Target, a ketopantoate reductase C-terminal domain-containing protein from an unclassified Streptomyces: MWHKWVFIATTTTITCIAQGTIGDVAAVSGGKGFADAVLAEAAAVSGAAGHPLPDAAYVALQATVTQEGSPFAPSMYRDVLDVRPTEVEHVLASLARAAKRLDLSAPLLNAAVVRLRVHNQRVANASRPG

Starting binder, a nanobody of 126 residues: QVQLVESGGGPVEAGGSLRLSCAASGRRIGDYTFAWFRQAPGKEREFLSVLRPGTGSASIADSVKGRFTMSRDPAKITVYLQMNGLKPEDTAVYYCAAGKPYEYSALYRPEKYDDWGQGTQVTVSS

Here is the predicted structure of the unmutated complex.
Amino acid sequence: MWHKWVFIATTTTITCIAQGTIGDVAAVSGGKGFADAVLAEAAAVSGAAGHPLPDAAYVALQATVTQEGSPFAPSMYRDVLDVRPTEVEHVLASLARAAKRLDLSAPLLNAAVVRLRVHNQRVANASRPG
Amino acid sequence: QVQLVESGGGPVEAGGSLRLSCAASGRRIGDYTFAWFRQAPGKEREFLSVLRPGTGSASIADSVKGRFTMSRDPAKITVYLQMNGLKPEDTAVYYCAAGKPYEYSALYRPEKYDDWGQGTQVTVSS
Repeated sequence: MWHKWVFIATTTTITCIAQGTIGDVAAVSGGKGFADAVLAEAAAVSGAAGHPLPDAAYVALQATVTQEGSPFAPSMYRDVLDVRPTEVEHVLASLARAAKRLDLSAPLLNAAVVRLRVHNQRVANASRPG
Repeated sequence: QVQLVESGGGPVEAGGSLRLSCAASGRRIGDYTFAWFRQAPGKEREFLSVLRPGTGSASIADSVKGRFTMSRDPAKITVYLQMNGLKPEDTAVYYCAAGKPYEYSALYRPEKYDDWGQGTQVTVSS
């Protein structure tokens, strides 16, 4: 359960901030370090919430989110590409709130939340009759 | 930044066991990676184990796998190194370190850790 949530939060944050697939991010200078930092934030929240990852699970997630050539684009990133509203409040904002409650630093998760809220506002404004 | 204090070292006979403790204090302890290193006289610091943020188990260096384990208490402010089957070649000063190395290869490198304890001596007699 929490392994999947850590994976989804991590991949969503990476792709939505960088506006590329996992592989696009892994291919640029600094991209793997960015992905590593996002995973560390999400994993810390999971651990503090009482759901620590086994080390092997962390290593496997790290390999996945830094995989060069990966075409992976999670559903929320695809929503951004299709100019559709995202489920940022359910998927990421809840995790960012948990980080604050648990006295953890989550600036990358928070940045993704802001980015996606701005996206949703722009989508909502563009669809209004005028 | 965290402050680290190691304890639990001392003399031990070959085949014996010791449990080292590292008390961590500071803000946002849950954000940090913790590692154990050791340094024998005349040698460079050797990586032993690392506990990543949000994990419940540690990566252990091959040289001590099966004999050493690393863990933390439920409050996540003390990390431990349990050492079993001790040998004279385990004689060293043992250090606890904390930092935020992001890259996989950085976890083993002492220069990537910002905060260090003073060390605790382990001496294994034959």

The site on the target combines a small-residue helical face (D36, A37, A40, A44), a loop around P52 and L53, the following helix (D55, Y58, Q62) and a separate loop from D103 to S105. The starting nanobody meets that separate loop with CDR1, the stretch from L53 to Y58 with CDR2, and D36 and A37 with CDR3. Numbering is sequential along each chain rather than by an antibody scheme, and substitutions are always in the binder.

All structures and effects here are computed, not measured, and each effect reflects how a structure prediction model rates the interface. Every mutant is made from the running best, initially the starting nanobody, and compared with it.

Y102→W enlarges a CDR3 tyrosine that rests against the target's D36 and A37. The substitution is predicted to weaken binding sharply, and the model cannot place the nanobody reliably. The broader indole may fit this helical face poorly, or the tyrosine may be needed to shape CDR3.

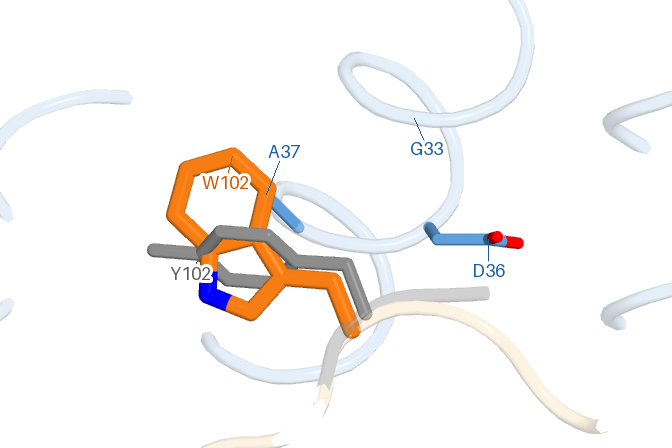
Y102→W near the target's G33, D36 and A37, with the old side chain gray, the new one orange and target residues blue. The close-ups each come from a single predicted structure, whose polar contacts are dashed; some don't hold up in repeat predictions, and the text doesn't count them.

D31→E/G56→A/S59→A touches two loops. In CDR1, D31 lies against the target's L104 and S105 and hydrogen bonds to the S105 backbone. In CDR2, G56 pairs backbone to backbone with target L53, and S59 hydrogen bonds to target D55. This mutant is predicted to bind more tightly and becomes the running best. E31 adds a second hydrogen bond to S105, while binder R28 picks up contact with L104. A56 keeps the backbone bond and sets its methyl against target P52, whereas A59 only grazes D55. The added contacts plausibly outweigh the lost bond, though no one substitution can be credited.

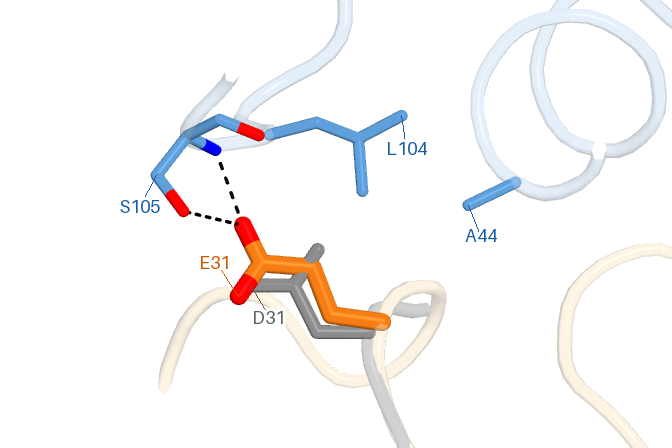
D31→E beside the target's A44, L104 and S105.

T55→M lengthens a CDR2 residue that sits against the target's Y58. By the model, the mutant is far less likely to bind. Methionine reaches both Y58 and D55 of the target, but binder R52 loses its salt bridge to D55, and binder S57 shifts its hydrogen bond from that residue's backbone to its side chain. The longer side chain appears to disturb the polar network next door.

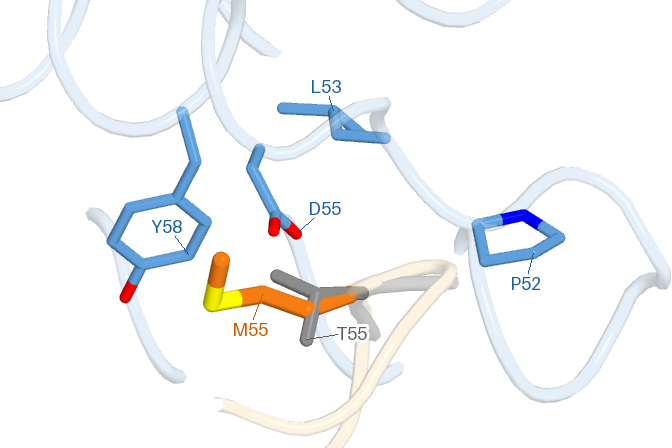
T55→M among the target's P52, L53, D55 and Y58.

R28→K/T55→D replaces that same threonine, along with a CDR1 arginine that runs along the target's D103, L104 and S105 and bonds to D103 through its backbone. Predicted binding is much weaker, with no dependable docking arrangement. Lysine lacks arginine's flat guanidinium group, and the new aspartate would bring negative charge close to the target's D55. Either could be responsible.

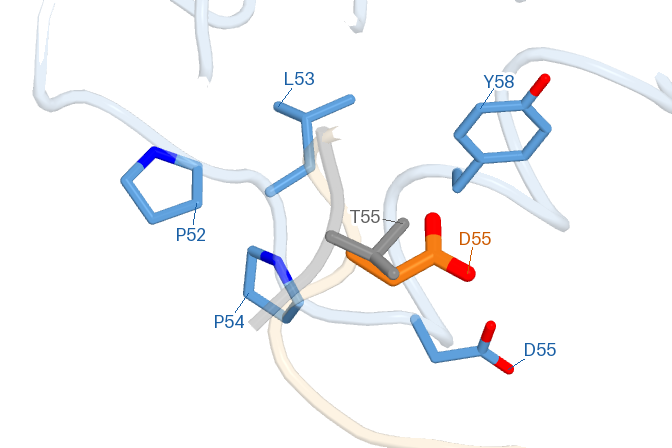
T55→D laid onto the running best's pose, with the target's P52, L53, P54, D55 and Y58.

G54→L adds a side chain to a CDR2 glycine whose backbone hydrogen bonds to that of target L53. This is predicted to weaken binding greatly, and the model settles on no clear complex. There is probably little room for a side chain here, or the turn may need backbone angles that glycine adopts most easily.

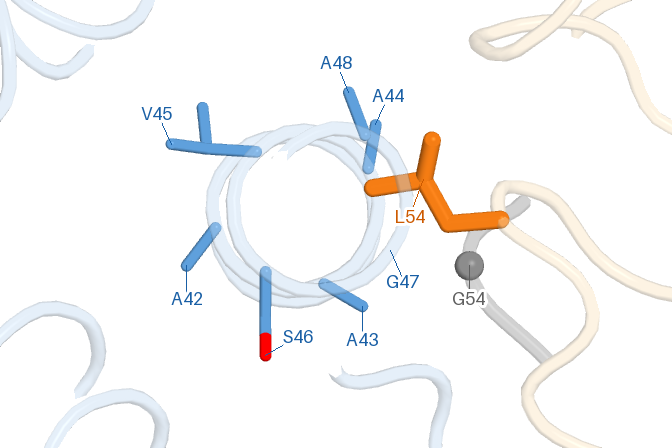
G54→L laid onto the running best's pose, beside the target's A42 to A48.

A56→T/Y104→G changes the alanine that contacts the target's P52 and L53, and strips a CDR3 tyrosine that only brushes target Q62. Predicted binding is about the same, and the running best stays. T56 retains the alanine's contacts and adds a hydrogen bond to the L53 backbone, while G104 makes no lasting contact. Both changes may be neutral in this setting, or a gain may cancel a loss.

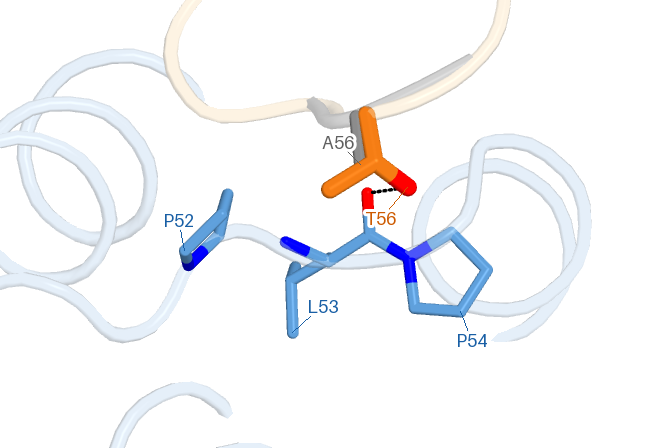
A56→T beside the target's P52, L53 and P54.

T55→S/A59→S/K112→Y alters the threonine against target Y58, the alanine at the edge of target D55, and a CDR3 lysine with no regular target contact. The model rates this mutant as less likely to bind. S59 hydrogen bonds to D55, and Y112 stays clear of the target. S55 only skims Y58 and its neighbors, so losing the threonine methyl is a plausible cause, although an indirect effect from position 112 is possible.

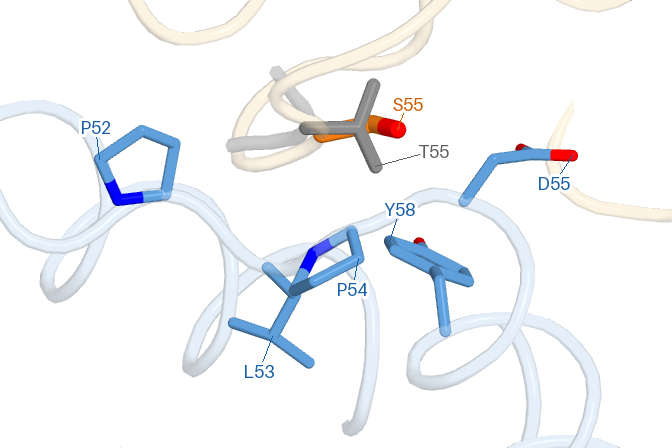
T55→S among the target's P52, L53, P54, D55 and Y58.

In E31→D/P53→A/S57→Y, the outgoing glutamate bonds to target S105, the CDR2 proline rests on target A44, and the serine hydrogen bonds to the backbone of target D55. The combination is predicted to bind far more weakly, and its placement is uncertain. The starting nanobody docks with aspartate at 31, so suspicion falls more on CDR2, where alanine could loosen the turn and tyrosine could crowd the target backbone.

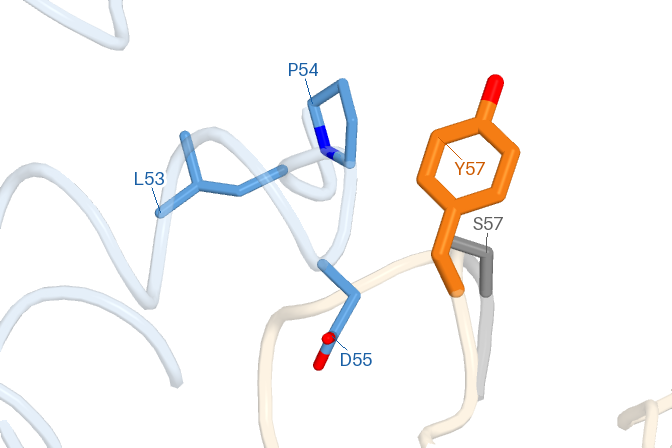
S57→Y laid onto the running best's pose, with the target's L53, P54 and D55.

G54→N/S57→V/A59→E changes three CDR2 residues, which respectively bond to the target's L53 backbone, bond to its D55 backbone and lightly touch D55. The model finds binding much less likely and offers no trustworthy complex. Each substitution has a possible cost: asparagine fills the glycine position, valine has no hydroxyl, and glutamate faces a like charge. Their shares cannot be separated.

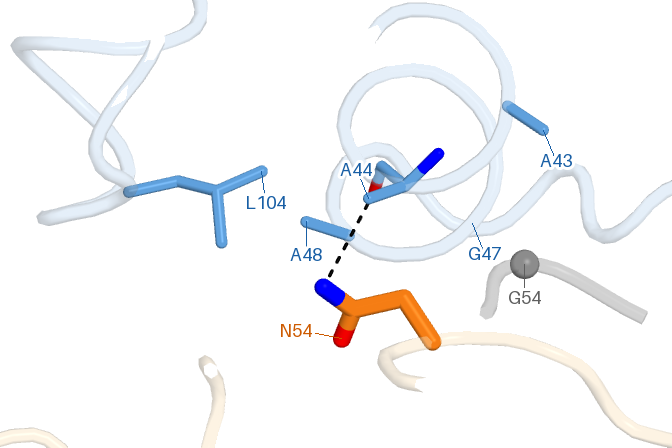
G54→N near the target's A43, A44, G47, A48 and L104.

A59→S, on its own, returns the starting residue to a position where alanine hardly reaches target D55. It is predicted to strengthen binding, and this mutant becomes the running best. The serine hydroxyl again hydrogen bonds to D55, the likely source of the gain. In hindsight, the first triple mutant probably improved despite S59→A, and T55→S/A59→S/K112→Y probably suffered from one of its other two substitutions.

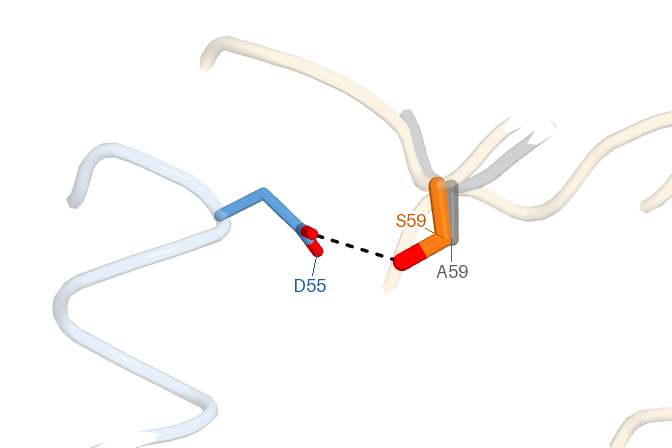
A59→S beside the target's D55.

P53→D puts a charge in place of the CDR2 proline that lies on target A44. A large drop in binding is predicted, and the nanobody no longer docks convincingly. An alanine-rich surface offers a carboxylate little to pair with, and the loop may also miss proline's rigidity.

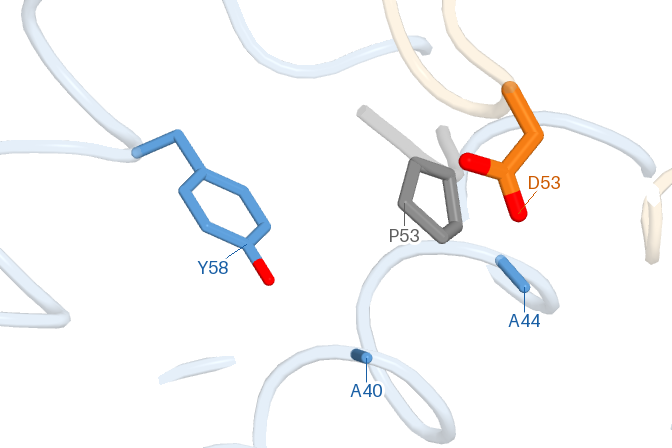
P53→D near the target's A40, A44 and Y58.

E31→N/E103→A removes two negative charges. E31 contacts the target's L104 and makes two hydrogen bonds to S105, while E103 in CDR3 just reaches the target's D36 and Q62. The mutant is predicted to bind more tightly and takes over as the running best. N31 keeps the contacts with L104 and S105 and the bond to the S105 backbone, and A103 has no consistent partner. CDR3 also shifts: binder Y104 now lies across the target's D36, A37 and A40, while binder Y102 gives up D36, A40 and a backbone bond to Q62. Less repulsion from an acidic site, the new tyrosine placement, or both may explain the gain.

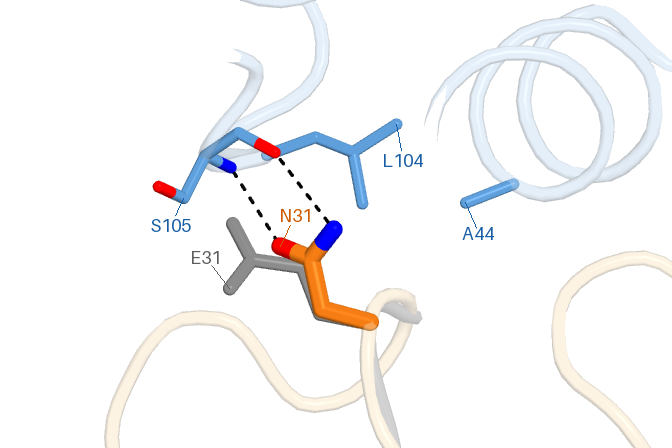
E31→N beside the target's A44, L104 and S105.

N31→Y/R52→V/S59→Y replaces the asparagine at target S105 and two partners of target D55: the hydrogen-bonding serine and the salt-bridging arginine, which also leans on target Y58. By the model, binding is far less likely, and no reliable pose emerges. Valine cannot replace the salt bridge, and two bulky rings take the place of small polar groups, so several causes are plausible.

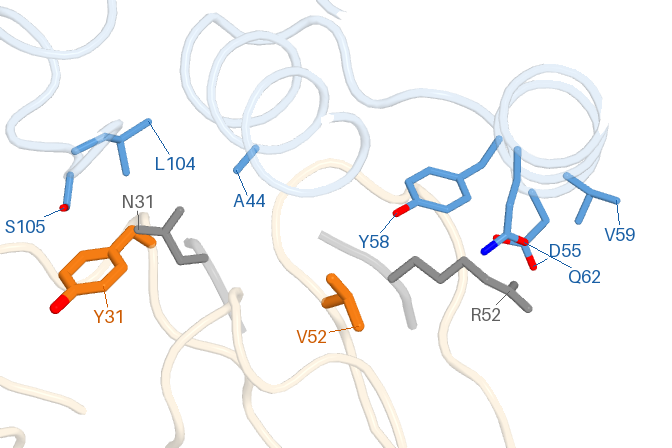
N31→Y and R52→V with the target's A44, D55, Y58, V59, Q62, L104 and S105.

R52→K/T55→P changes two CDR2 residues that contact target Y58, the arginine also pairing with target D55. The pair is predicted to weaken binding severely, leaving the complex poorly defined. Lysine keeps the charge but not arginine's hydrogen-bonding geometry, and proline removes a backbone NH and constrains the turn. Since proline alone could be to blame, this does not show whether lysine can serve at 52.

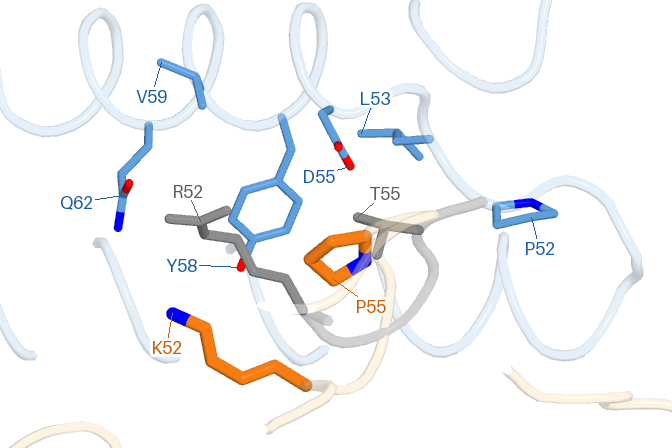
T55→P and R52→K with the target's P52, L53, D55, Y58, V59 and Q62.

N31→Y/R52→V/Y104→L again replaces the partners of the target's S105 and D55 at positions 31 and 52. It also swaps the tyrosine that covers the target's D36, A37 and A40 and bonds through its backbone to Q62. This mutant is predicted to bind much more weakly, without a credible docked position. Keeping S59 is not enough, which points toward the shared N31→Y/R52→V pair, though leucine may add its own cost.

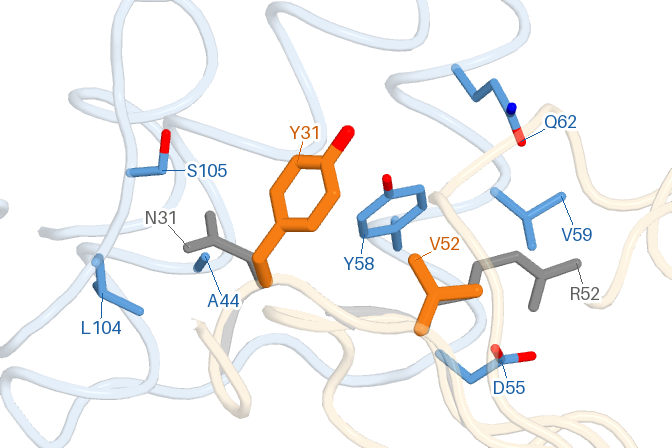
N31→Y and R52→V laid onto the running best's pose, with the target's A44, D55, Y58, V59, Q62, L104 and S105.

T55→A trims the threonine that abuts target Y58. The substitution is predicted to weaken binding. Alanine makes only glancing contact with the target's P52, L53 and Y58, and binder Y104 leaves the helical face. New contacts from binder R52 to Q62, P53 to A44 and Y102 to D36 apparently do not compensate. With methionine also disfavored, threonine's compact branched shape seems to suit this space.

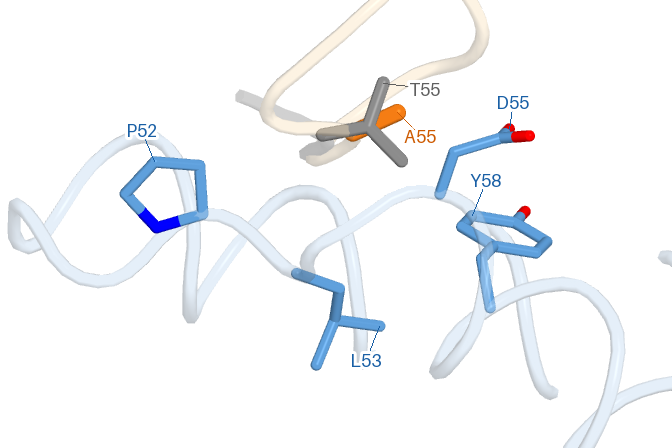
T55→A among the target's P52, L53, D55 and Y58.

R28→D/T55→S shortens the same threonine and reverses the charge of the arginine that now forms a salt bridge with target D103 and contacts L104 and S105. The model makes this mutant far less likely to bind. D28 touches only S105, and S55 trades contact with Y58 for a hydrogen bond to the target's L53 backbone. Binder Y102 again replaces Y104 on the helical face. Turning a salt bridge into a like-charge pairing probably hurts, but the serine may contribute too.

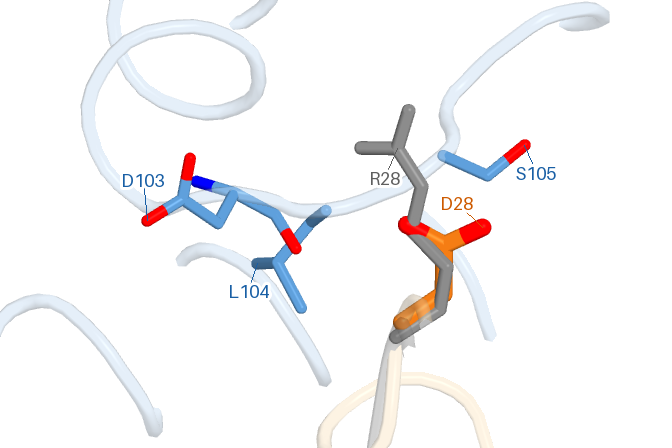
R28→D beside the target's D103, L104 and S105.

The overall best is the E31→N/E103→A mutant, which differs from the start by D31→N/G56→A/E103→A. It is predicted to bind far more tightly than the starting nanobody, and the model is confident of its interface.

Final sequence: QVQLVESGGGPVEAGGSLRLSCAASGRRIGNYTFAWFRQAPGKEREFLSVLRPGTASASIADSVKGRFTMSRDPAKITVYLQMNGLKPEDTAVYYCAAGKPYAYSALYRPEKYDDWGQGTQVTVSS

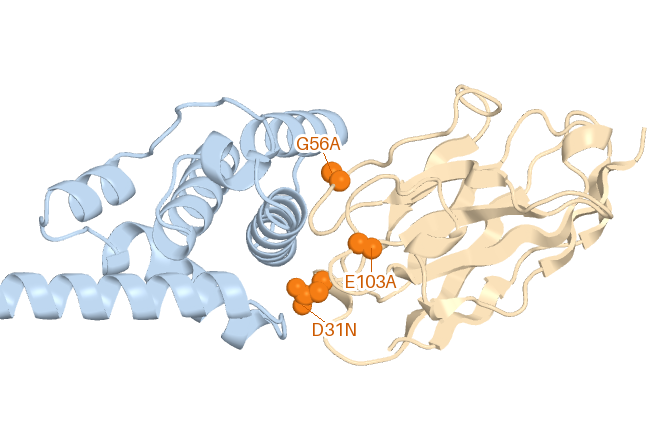
The whole final complex, with the target pale blue, the binder pale orange and side chains that differ from the start as orange spheres.

The predictions favor a binder that answers this target's aspartates with positive charge and hydrogen-bond donors. Binder R27 and R28 form salt bridges with target D103, while R52 and the S59 hydroxyl engage target D55. Of these, only the serine's benefit is tested in isolation. A neutral amide at binder position 31 suits the target's L104 and S105.

Along the target's P52 to Y58, the model prefers a compact CDR2 that allows backbone hydrogen bonds: proline at 53, glycine at 54, threonine at 55, a small residue such as alanine at 56, and serine at 57. In CDR3, the best design lays Y102 and Y104 on the target's alanine-rich helix, with an uncharged alanine between them.

The changes to avoid, by these predictions, are a side chain at 54, a longer or smaller residue at 55, tryptophan at 102, and acidic groups facing the target's alanines or aspartates. Every mutant that replaces R28, R52 or S57 also fares much worse in the model, though always in combination with other substitutions.